A lysine on one strand of the target, a DUF2147 domain-containing protein, lay at the heart of the site, between a hydrophobic patch of valines, leucine and methionine and a set of more polar loops. The binder was a nanobody, numbered here sequentially along its chain. All structures and outcomes were computed, so each change in binding is a prediction rather than a measurement.

Target sequence: MRSIIIAAALALSAFTAQAAEPIEGNWKTASGATAQIAPCGGAYCVTLKSGKHNGKQIGKMSGSGESYKGEITDPETDKTYAGSGSVSGNSLKMRGCVMAVLCKTQTWSRL

Starting nanobody: QVQLQESGGGSVQPGGSLTLSCAASGYTISNYDVGWFRQAPGKENEGVAAINADGGSTTYADSVKGRFTISRDNAKDTVYLRMNSLKPEDTAIYYCASLKSSGYSWFGNLYWGQGTQVTVSS

Folding the sequences together gives this model.
């Protein structure tokens, strides 16, 4: 009598968590308020999570890695400007421009 | 009261040159970024050039690169736009605007001048 031992190989499916893009997370803005940057419909939405304008969306960015482009909104005036973001480790440079030439940059820190 | 006044506009032939001035009163321009903007007849405002307070770095619209130069003289509270090789397409009202570099607002302290006419025609 031949005993056939069938060893069931358990295939462990590796669940690869998709790595968050560098822009994602919570950031301390120039005003000291917390901004959350999270995926929203193929882009990254910037939403204030503290301060006077808590809950307000102040940006929408597209890109990957360290470079992003989109729009920023001044929460005081509700005016929207062309914007960009550059991530360097725990630092995010957010840039906004009036008609492409008159620009201002804020540096946000990762929380 | 903060005010900006443009001057130096006028009529020139194609290929000519003009220098525009943007003079500040009621404040010291050295802490301000300054931009030049223009509006041609029947068209929207567009950015022309800007100069930062900090370090004096400059930005130009592609349509004016190599022809226009922005500069600042903080002792005179004045920003200049030197316009060379002028074309009929450069015909517009030119405005300067200043933006205070300090503060946490993006553009809450943006101040505009009254405008100066530039006409480039035969």
């Amino acid at each position: 009598m031949r005993s056939i031992i069938i060893a069931a190989a358990l295939a462990l499916s590796a669940f690869t968590a998709q790595a968050a893009e560098p822009i994602e997370g919570n950031w301390k803005t120039a005003s000291g308020a917390t901004a959350q940057i999270a995926p929203c419909g193929g882009a990254y939405c910037v939403t204030l999570k503290s301060g006077k304008h808590n809950g307000k969306q102040i940006g929408k960015m597209s890109g990957s890695g360290e470079s992003y482009k989109g729009e920023i909104t001044d929460p005081e005036t509700d005016k929207t400007y062309a914007g960009s973001g550059s991530v360097s480790g725990n630092s995010l440079k957010m840039r906004g421009c009036v008609m492409a030439v008159l620009c201002k940059t804020q540096t946000w820190s990762r929380l | 009261q903060v005010q900006l006044q443009e001057s130096g506009g006028g009529s020139v032939q194609p290929g000519g040159s003009l220098t525009l001035s943007c003079a500040a009163s009621g404040y010291t321009i050295s802490n301000y970024d300054v931009g030049w903007f223009r509006q041609a007849p029947g068209k929207e405002n567009e950015g022309v050039a800007a100069i930062n307070a900090d370090g004096g770095s400059t930005t130009y619209a592609d349509s004016v690169k190599g022809r226009f130069t922005i500069s600042r003289d903080n002792a005179k509270d004045t920003v200049y736009l030197r316009m060379n090789s002028l074309k009929p397409e450069d015909t517009a009202i030119y405005y300067c605007a200043s933006l205070k570099s300090s503060g946490y607002s993006w553009f809450g302290n943006l101040y505009w001048g009254q405008g100066t006419q530039v006409t480039v025609s035969s």

In the starting model, the binder's CDR3 made backbone hydrogen bonds to target Lys104 and Gln106. Binder Trp106 lay against target Ile72, Met94, Arg95 and Gly96, and binder Phe107 against target Tyr81 and Val98. Binder Phe37, Asn45, Ala50 and Thr59 covered the hydrophobic stretch from target Val98 to Leu102. Each trial mutated the best binder so far, called the working design.

Trial 1 changed serine 105 to lysine, phenylalanine 107 to isoleucine and leucine 110 to glutamine, all in CDR3: a much worse binder, by prediction. Ser105 had made a backbone hydrogen bond to target Lys104, Phe107 had covered target Tyr81 and Gly96 through Val98, and Leu110 had grazed target Val98 and Leu102. The variant could not be placed reliably. Losing the aromatic ring may have mattered, but the mutations could not be judged separately, and none was kept.

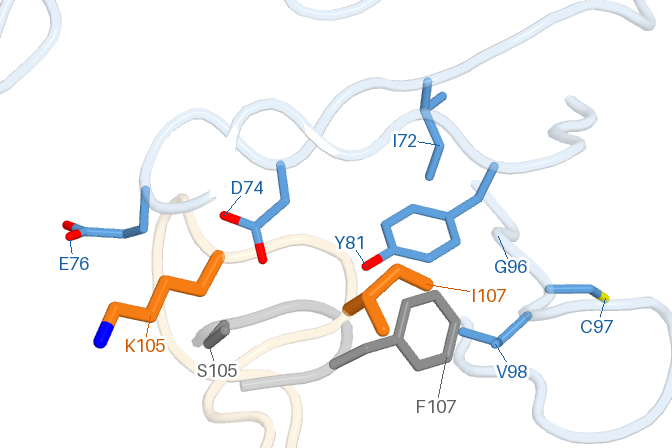
Phenylalanine 107 to isoleucine and serine 105 to lysine near target Asp74, Tyr81 and Val98, with old side chains gray, new ones orange and target residues blue. Dashes in these pictures mark polar contacts in a single prediction; the text goes by what most predictions agree on, which may be fewer bonds.

In trial 2, with aspartate 33 changed to phenylalanine in CDR1 and tyrosine 104 to glycine in CDR3, the binder was predicted to bind more avidly. Asp33 had scarcely reached target Leu102 and Cys103, whereas Phe33 rested on Cys103. Gly104 gave up the tyrosine's contacts with target Ala30 and Ser31 but preserved the backbone hydrogen bond to target Gln106. Replacing a charge with a ring beside a nonpolar surface was a plausible source of the gain. Both mutations entered the working design.

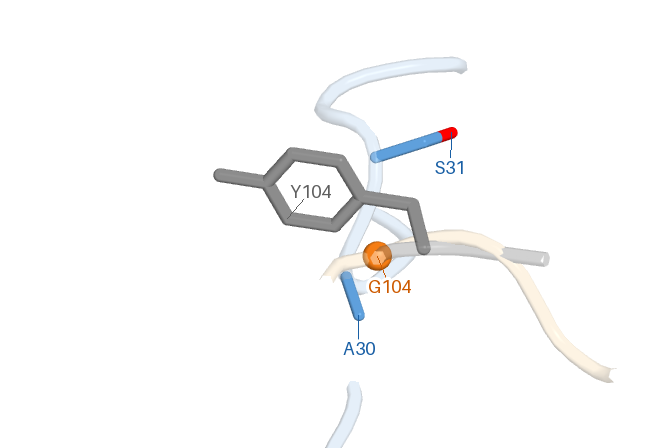
Tyrosine 104 to glycine, beside target Ala30 and Ser31.

Trial 3 modeled valine 34 to leucine in CDR1 with glycine 103 to glutamate in CDR3, and the pair appeared to impair binding severely. Position 34 remained at the fringe of target Leu102. Gly103 had lightly touched target Lys104, but Glu103 found no stable partner, and binder Lys100 lost its backbone hydrogen bond to that lysine. The loop may have needed the flexibility of glycine, or the larger leucine may have disturbed the nanobody's core. Both were dropped.

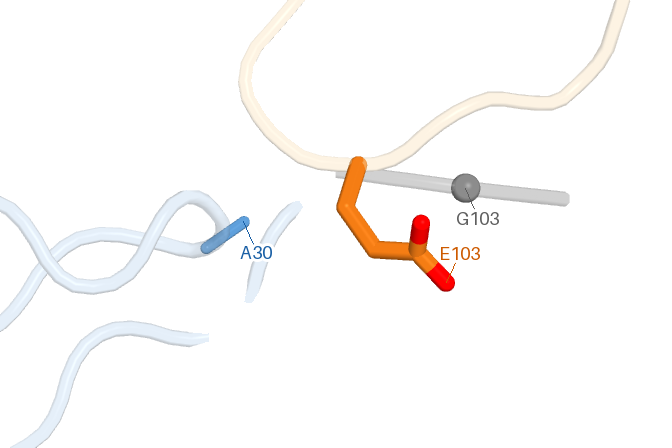
Glycine 103 to glutamate, near target Ala30.

Trial 4 changed alanine 50 to tyrosine in CDR2 and leucine 110 to phenylalanine in CDR3: a far weaker predicted binder. Ala50 had fitted against target Val101 and Leu102, while Leu110 had only skirted target Tyr81, Val98 and Leu102. No convincing complex emerged. A tyrosine could well have crowded the space that a methyl group had filled, although the accompanying mutation left this uncertain. The working design stood.

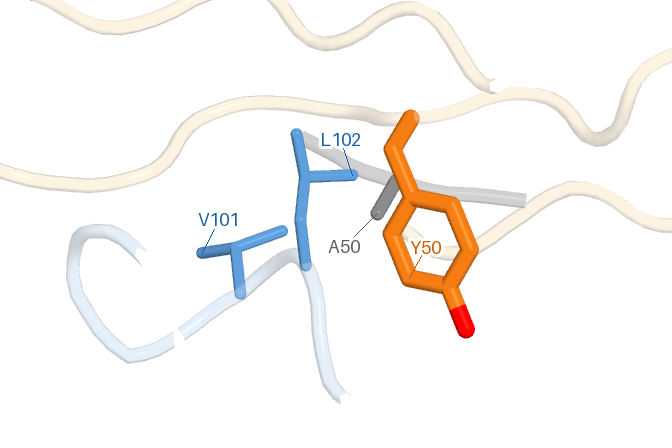
Alanine 50 to tyrosine, facing target Val101 and Leu102.

In trial 5, with leucine 110 to phenylalanine alone, the binder was expected to bind much less avidly. The ring settled on target Val98 and Leu102, which the leucine had only brushed, and binder Trp106 gained a backbone hydrogen bond to target Lys104. These contacts did not explain the loss, and the mutation was set aside. The result also meant that Tyr50 need not have caused the preceding decline.

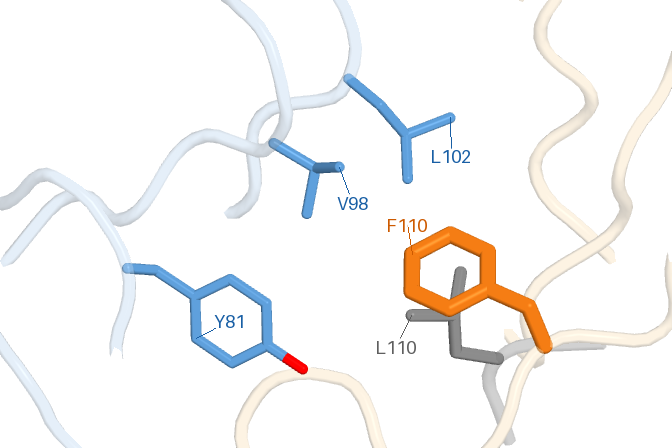
Leucine 110 to phenylalanine, near target Tyr81, Val98 and Leu102.

Trial 6 modeled leucine 99 to valine, glycine 104 to tyrosine and serine 105 to tyrosine, and these CDR3 mutations appeared to enhance binding. Val99 kept the leucine's contact with target Leu102 but no longer reached target Lys104. The restored Tyr104 lay against target Thr77, and its backbone bonded to target Lys104 instead of Gln106.

Where Ser105 had offered only a backbone bond to target Lys104, Tyr105 lay against target Ser31 and Pro75, hydrogen-bonded to Ser31, and made backbone bonds to target Asp74, Lys104 and Gln106. Binder Trp106 also gained a backbone bond to Asp74. Tyrosine, with a broad ring and a polar tip, seemed suited to this partly polar surface, though its share of the gain was not isolated. All three mutations were carried forward.

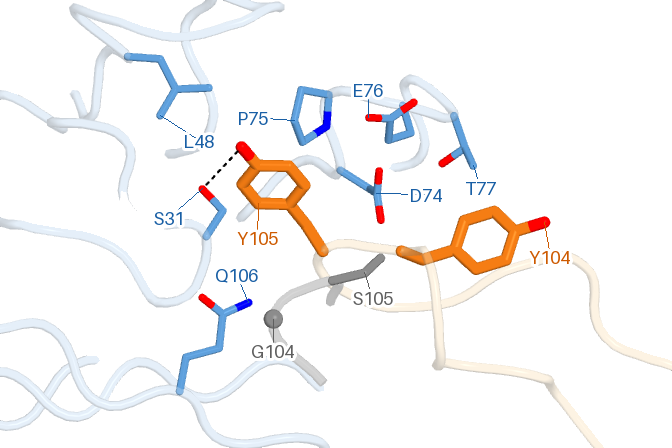
Serine 105 to tyrosine and glycine 104 to tyrosine, among target Ser31, Asp74, Pro75, Thr77 and Gln106.

Trial 7 changed serine 101 to glutamate in CDR3: a worse binder in the prediction. Both residues made the same backbone hydrogen bond to target Lys104, so the contacts offered no explanation. A negative charge might have seemed a natural partner for the lysine, but no salt bridge appeared, and the longer, charged side chain may have paid a cost in lost hydration. Serine stayed.

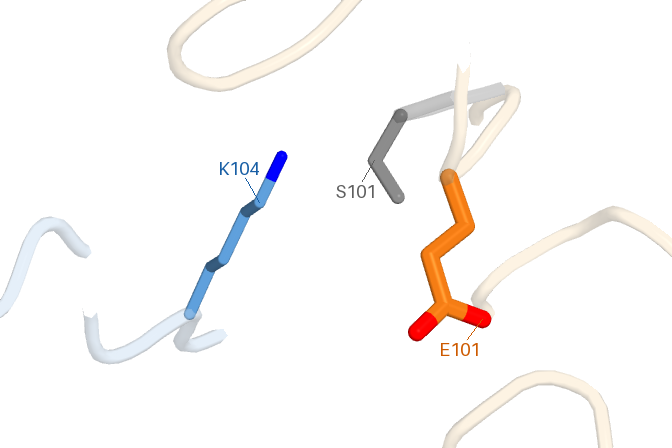
Serine 101 to glutamate, next to target Lys104.

In trial 8, with threonine 59 changed to isoleucine in CDR2, the modeled binder held the target far less avidly. Ile59 retained the threonine's contact with target Val101 and also reached target Cys103. In CDR3, however, Ser101 and Tyr104 lost their backbone bonds to target Lys104, and Tyr104 moved from target Thr77 to Ser31. The extra bulk may have shifted the binder, trading hydrogen bonds for a little local packing. Threonine was retained.

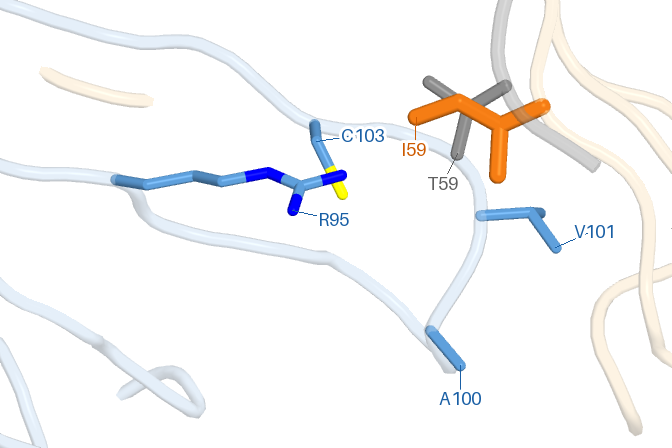
Threonine 59 to isoleucine, near target Val101 and Cys103.

Trial 9 modeled phenylalanine 33 to histidine, tyrosine 105 to serine and tryptophan 106 to phenylalanine, which together appeared to weaken binding greatly. Phe33 had rested on target Leu102, Tyr105 had bridged target Ser31 and Pro75, and Trp106 had spread across target Ile72, Tyr81 and Met94 through Gly96. The variant had no dependable pose. Each replacement was smaller or more polar, so a loss of buried surface was a reasonable inference. None was adopted.

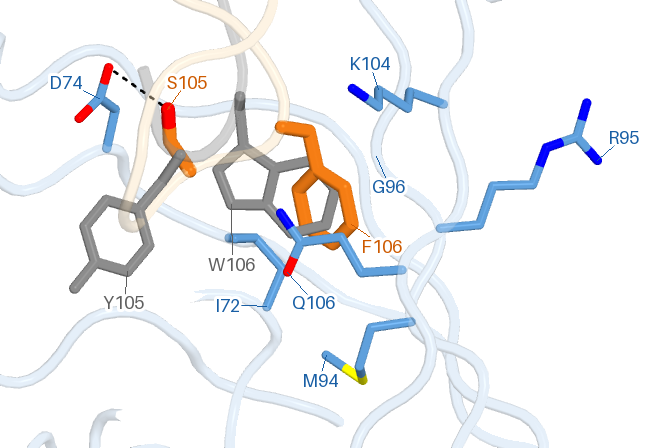
Tryptophan 106 to phenylalanine and tyrosine 105 to serine, with target Ile72, Asp74, Met94, Lys104 and Gln106.

Trial 10 changed phenylalanine 33 to tryptophan and glycine 35 to threonine in CDR1, and threonine 59 to arginine in CDR2: a much poorer computed binder. Trp33 lost the contact with target Leu102, Arg59 lost that with target Val101, and Thr35 touched Leu102 as faintly as glycine had. Binder Ala50 also came away from both target residues. Larger side chains seemed to hold this face off the hydrophobic patch, and the set was discarded.

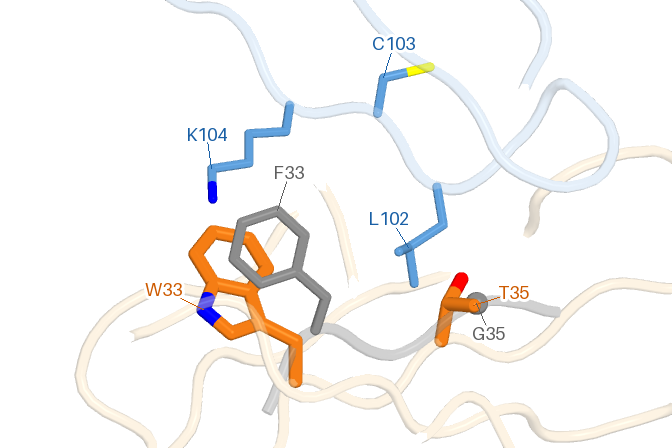
Phenylalanine 33 to tryptophan and glycine 35 to threonine, near target Leu102, Cys103 and Lys104.

In trial 11, with glycine 35 changed to serine, serine 101 to asparagine and phenylalanine 107 to asparagine, the binder was predicted to bind far less avidly. Gly35 had bordered target Leu102, Ser101 had bonded to target Lys104, and Phe107 had covered target Tyr81, Val98, Leu102 and Cys103. No binding position could be assigned with confidence. A small amide was probably a poor substitute for a ring on so nonpolar a surface, although it was not tested alone. The working design was unchanged.

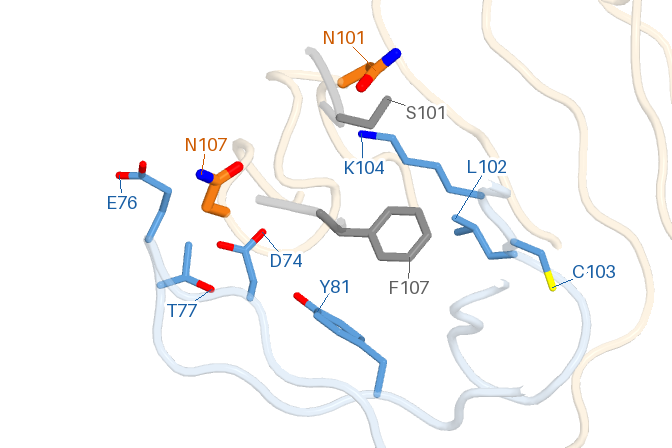
Phenylalanine 107 to asparagine and serine 101 to asparagine, laid onto the earlier pose near target Tyr81, Leu102 and Lys104.

Trial 12 modeled alanine 50 to proline, phenylalanine 107 to arginine and glycine 108 to serine, and the combination appeared to impair binding sharply. Ala50 had met target Val101 and Leu102, Phe107 had filled the surface around target Tyr81 and Val98, and Gly108 had just reached Tyr81. The new arrangement was too uncertain to read. Proline may have distorted the binder's strand, and arginine would have brought positive charge toward target Lys79 and Lys104. None was kept.

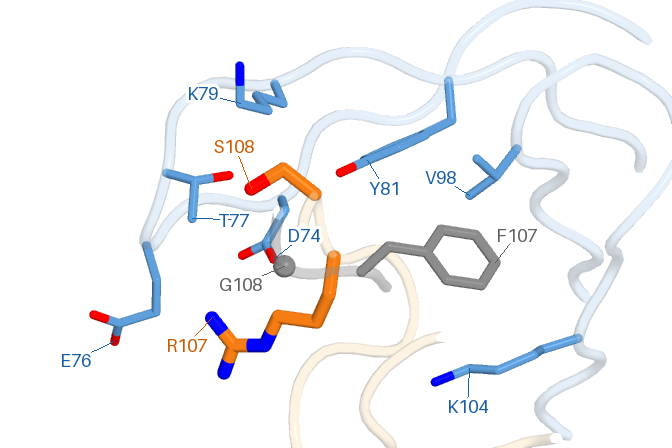
Phenylalanine 107 to arginine and glycine 108 to serine, near target Lys79, Tyr81, Val98 and Lys104.

Trial 13 changed serine 101 to arginine and leucine 110 to alanine: a far worse binder, as computed. Arg101 lost the backbone bond to target Lys104, and Ala110 lost the leucine's faint contact with target Val98. Binder Ser102 took up a bond to Lys104, but binder Tyr104 lost its own, and Tyr105 no longer bonded to target Ser31. Since glutamate had also fared poorly at 101, side-chain length may have mattered more than the sign of the charge. Both mutations were dropped.

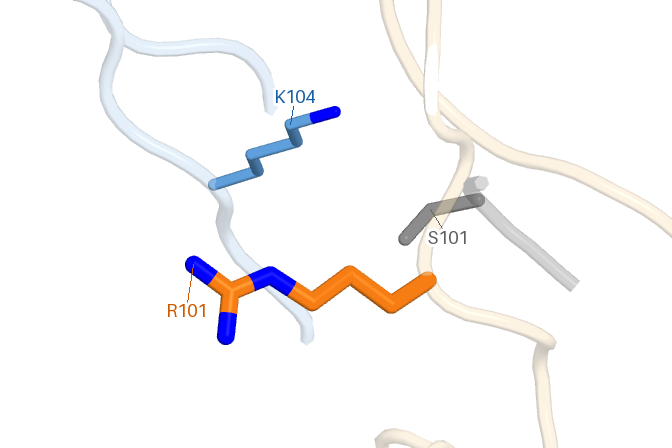
Serine 101 to arginine, beside target Lys104.

In trial 14, with threonine 59 changed to valine and asparagine 109 to phenylalanine in CDR3, the binder was expected to bind much less avidly. Thr59 had touched target Val101, and Asn109 had hydrogen-bonded to target Lys79. The variant gave no trustworthy complex. Phenylalanine could not supply that side-chain bond, and valine kept the shape of threonine without its hydroxyl, so either loss of polarity may have contributed. Neither was adopted.

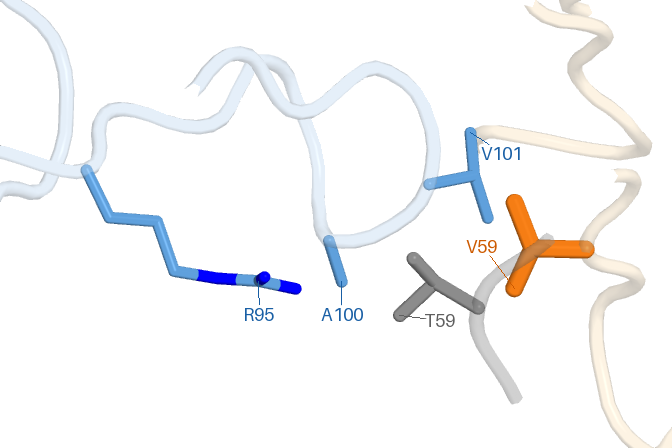
Threonine 59 to valine, near target Arg95, Ala100 and Val101.

Trial 15 modeled threonine 59 to isoleucine with tyrosine 104 to lysine, and binding appeared to suffer greatly. Ile59 again added target Cys103 to its contact with Val101. The binder's new Lys104 lay against target Ser31, without the tyrosine's contact with target Thr77 or its backbone bond to the target's Lys104. Binder Ser101 and Tyr105 also lost hydrogen bonds. Ile59 alone had already given a large decline, so the lysine's effect remained unclear. The pair was set aside.

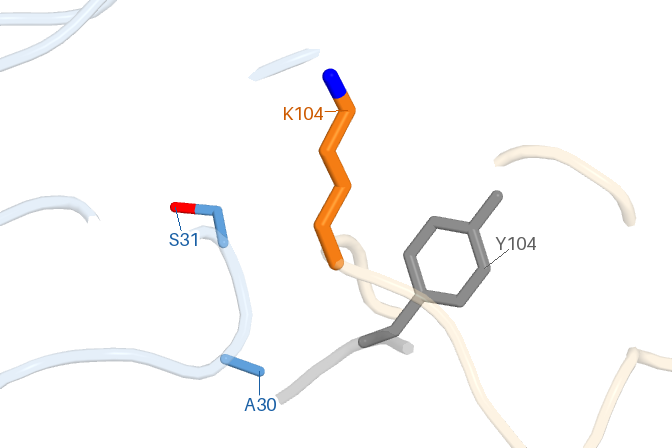
Tyrosine 104 to lysine near target Ala30 and Ser31, with the old binder laid onto the new pose.

Trial 16 changed leucine 110 to phenylalanine in the current working design: a better predicted binder. The ring packed against target Val98, which leucine had hardly reached, while binder Phe37 lost contact with that valine and Ser101 lost its backbone bond to target Lys104. The same mutation had been strongly unfavorable in trial 5, before Val99, Tyr104 and Tyr105 were introduced. The remodeled CDR3 may have accommodated the ring better, showing how a mutation's value could depend on its neighbors. It was kept.

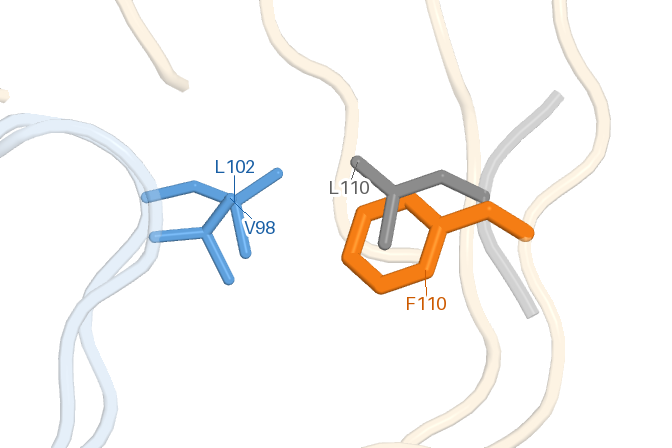
Leucine 110 to phenylalanine, beside target Val98 and Leu102.

This variant was the best overall, with a confidently modeled interface and far better predicted binding than the start. It differed by aspartate 33 to phenylalanine, leucine 99 to valine, serine 105 to tyrosine and leucine 110 to phenylalanine.

Final nanobody: QVQLQESGGGSVQPGGSLTLSCAASGYTISNYFVGWFRQAPGKENEGVAAINADGGSTTYADSVKGRFTISRDNAKDTVYLRMNSLKPEDTAIYYCASVKSSGYYWFGNFYWGQGTQVTVSS

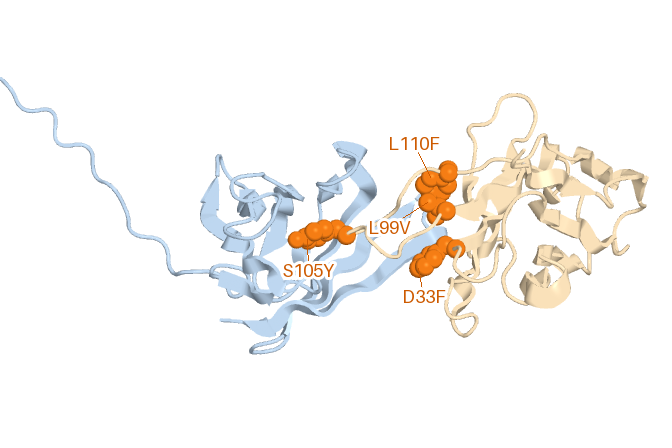
The whole final complex, with the target pale blue, the binder pale orange and side chains that differ from the start as orange spheres.

The predictions favored an aromatic CDR3 whose backbone bonded to target Asp74, Tyr81, Lys104 and Gln106. Binder Tyr104 lay along target Asp74, Glu76 and Thr77, and Tyr105 reached target Leu48, Ile58 and Pro75 while bonding to Ser31. Binder Trp106 covered target Ile72 and Met94 through Gly96, and Phe107 spanned target Tyr81, Val98 and Leu102. On the hydrophobic patch, the favored binder residues were phenylalanine at 33 and 37, compact Ala50, Thr59 and Val99, and phenylalanine at 110, the last only with the remodeled loop.

The models argued against isoleucine at binder position 59 and long, charged side chains at 101, where serine hydrogen-bonded to target Lys104. Less directly, since these mutations came in groups, they discouraged replacing the rings at 105 through 107, enlarging positions 35 and 50, or giving up Asn109. Added hydrophobic contact tended to be favored only when most of the CDR3 hydrogen bonding stayed in place.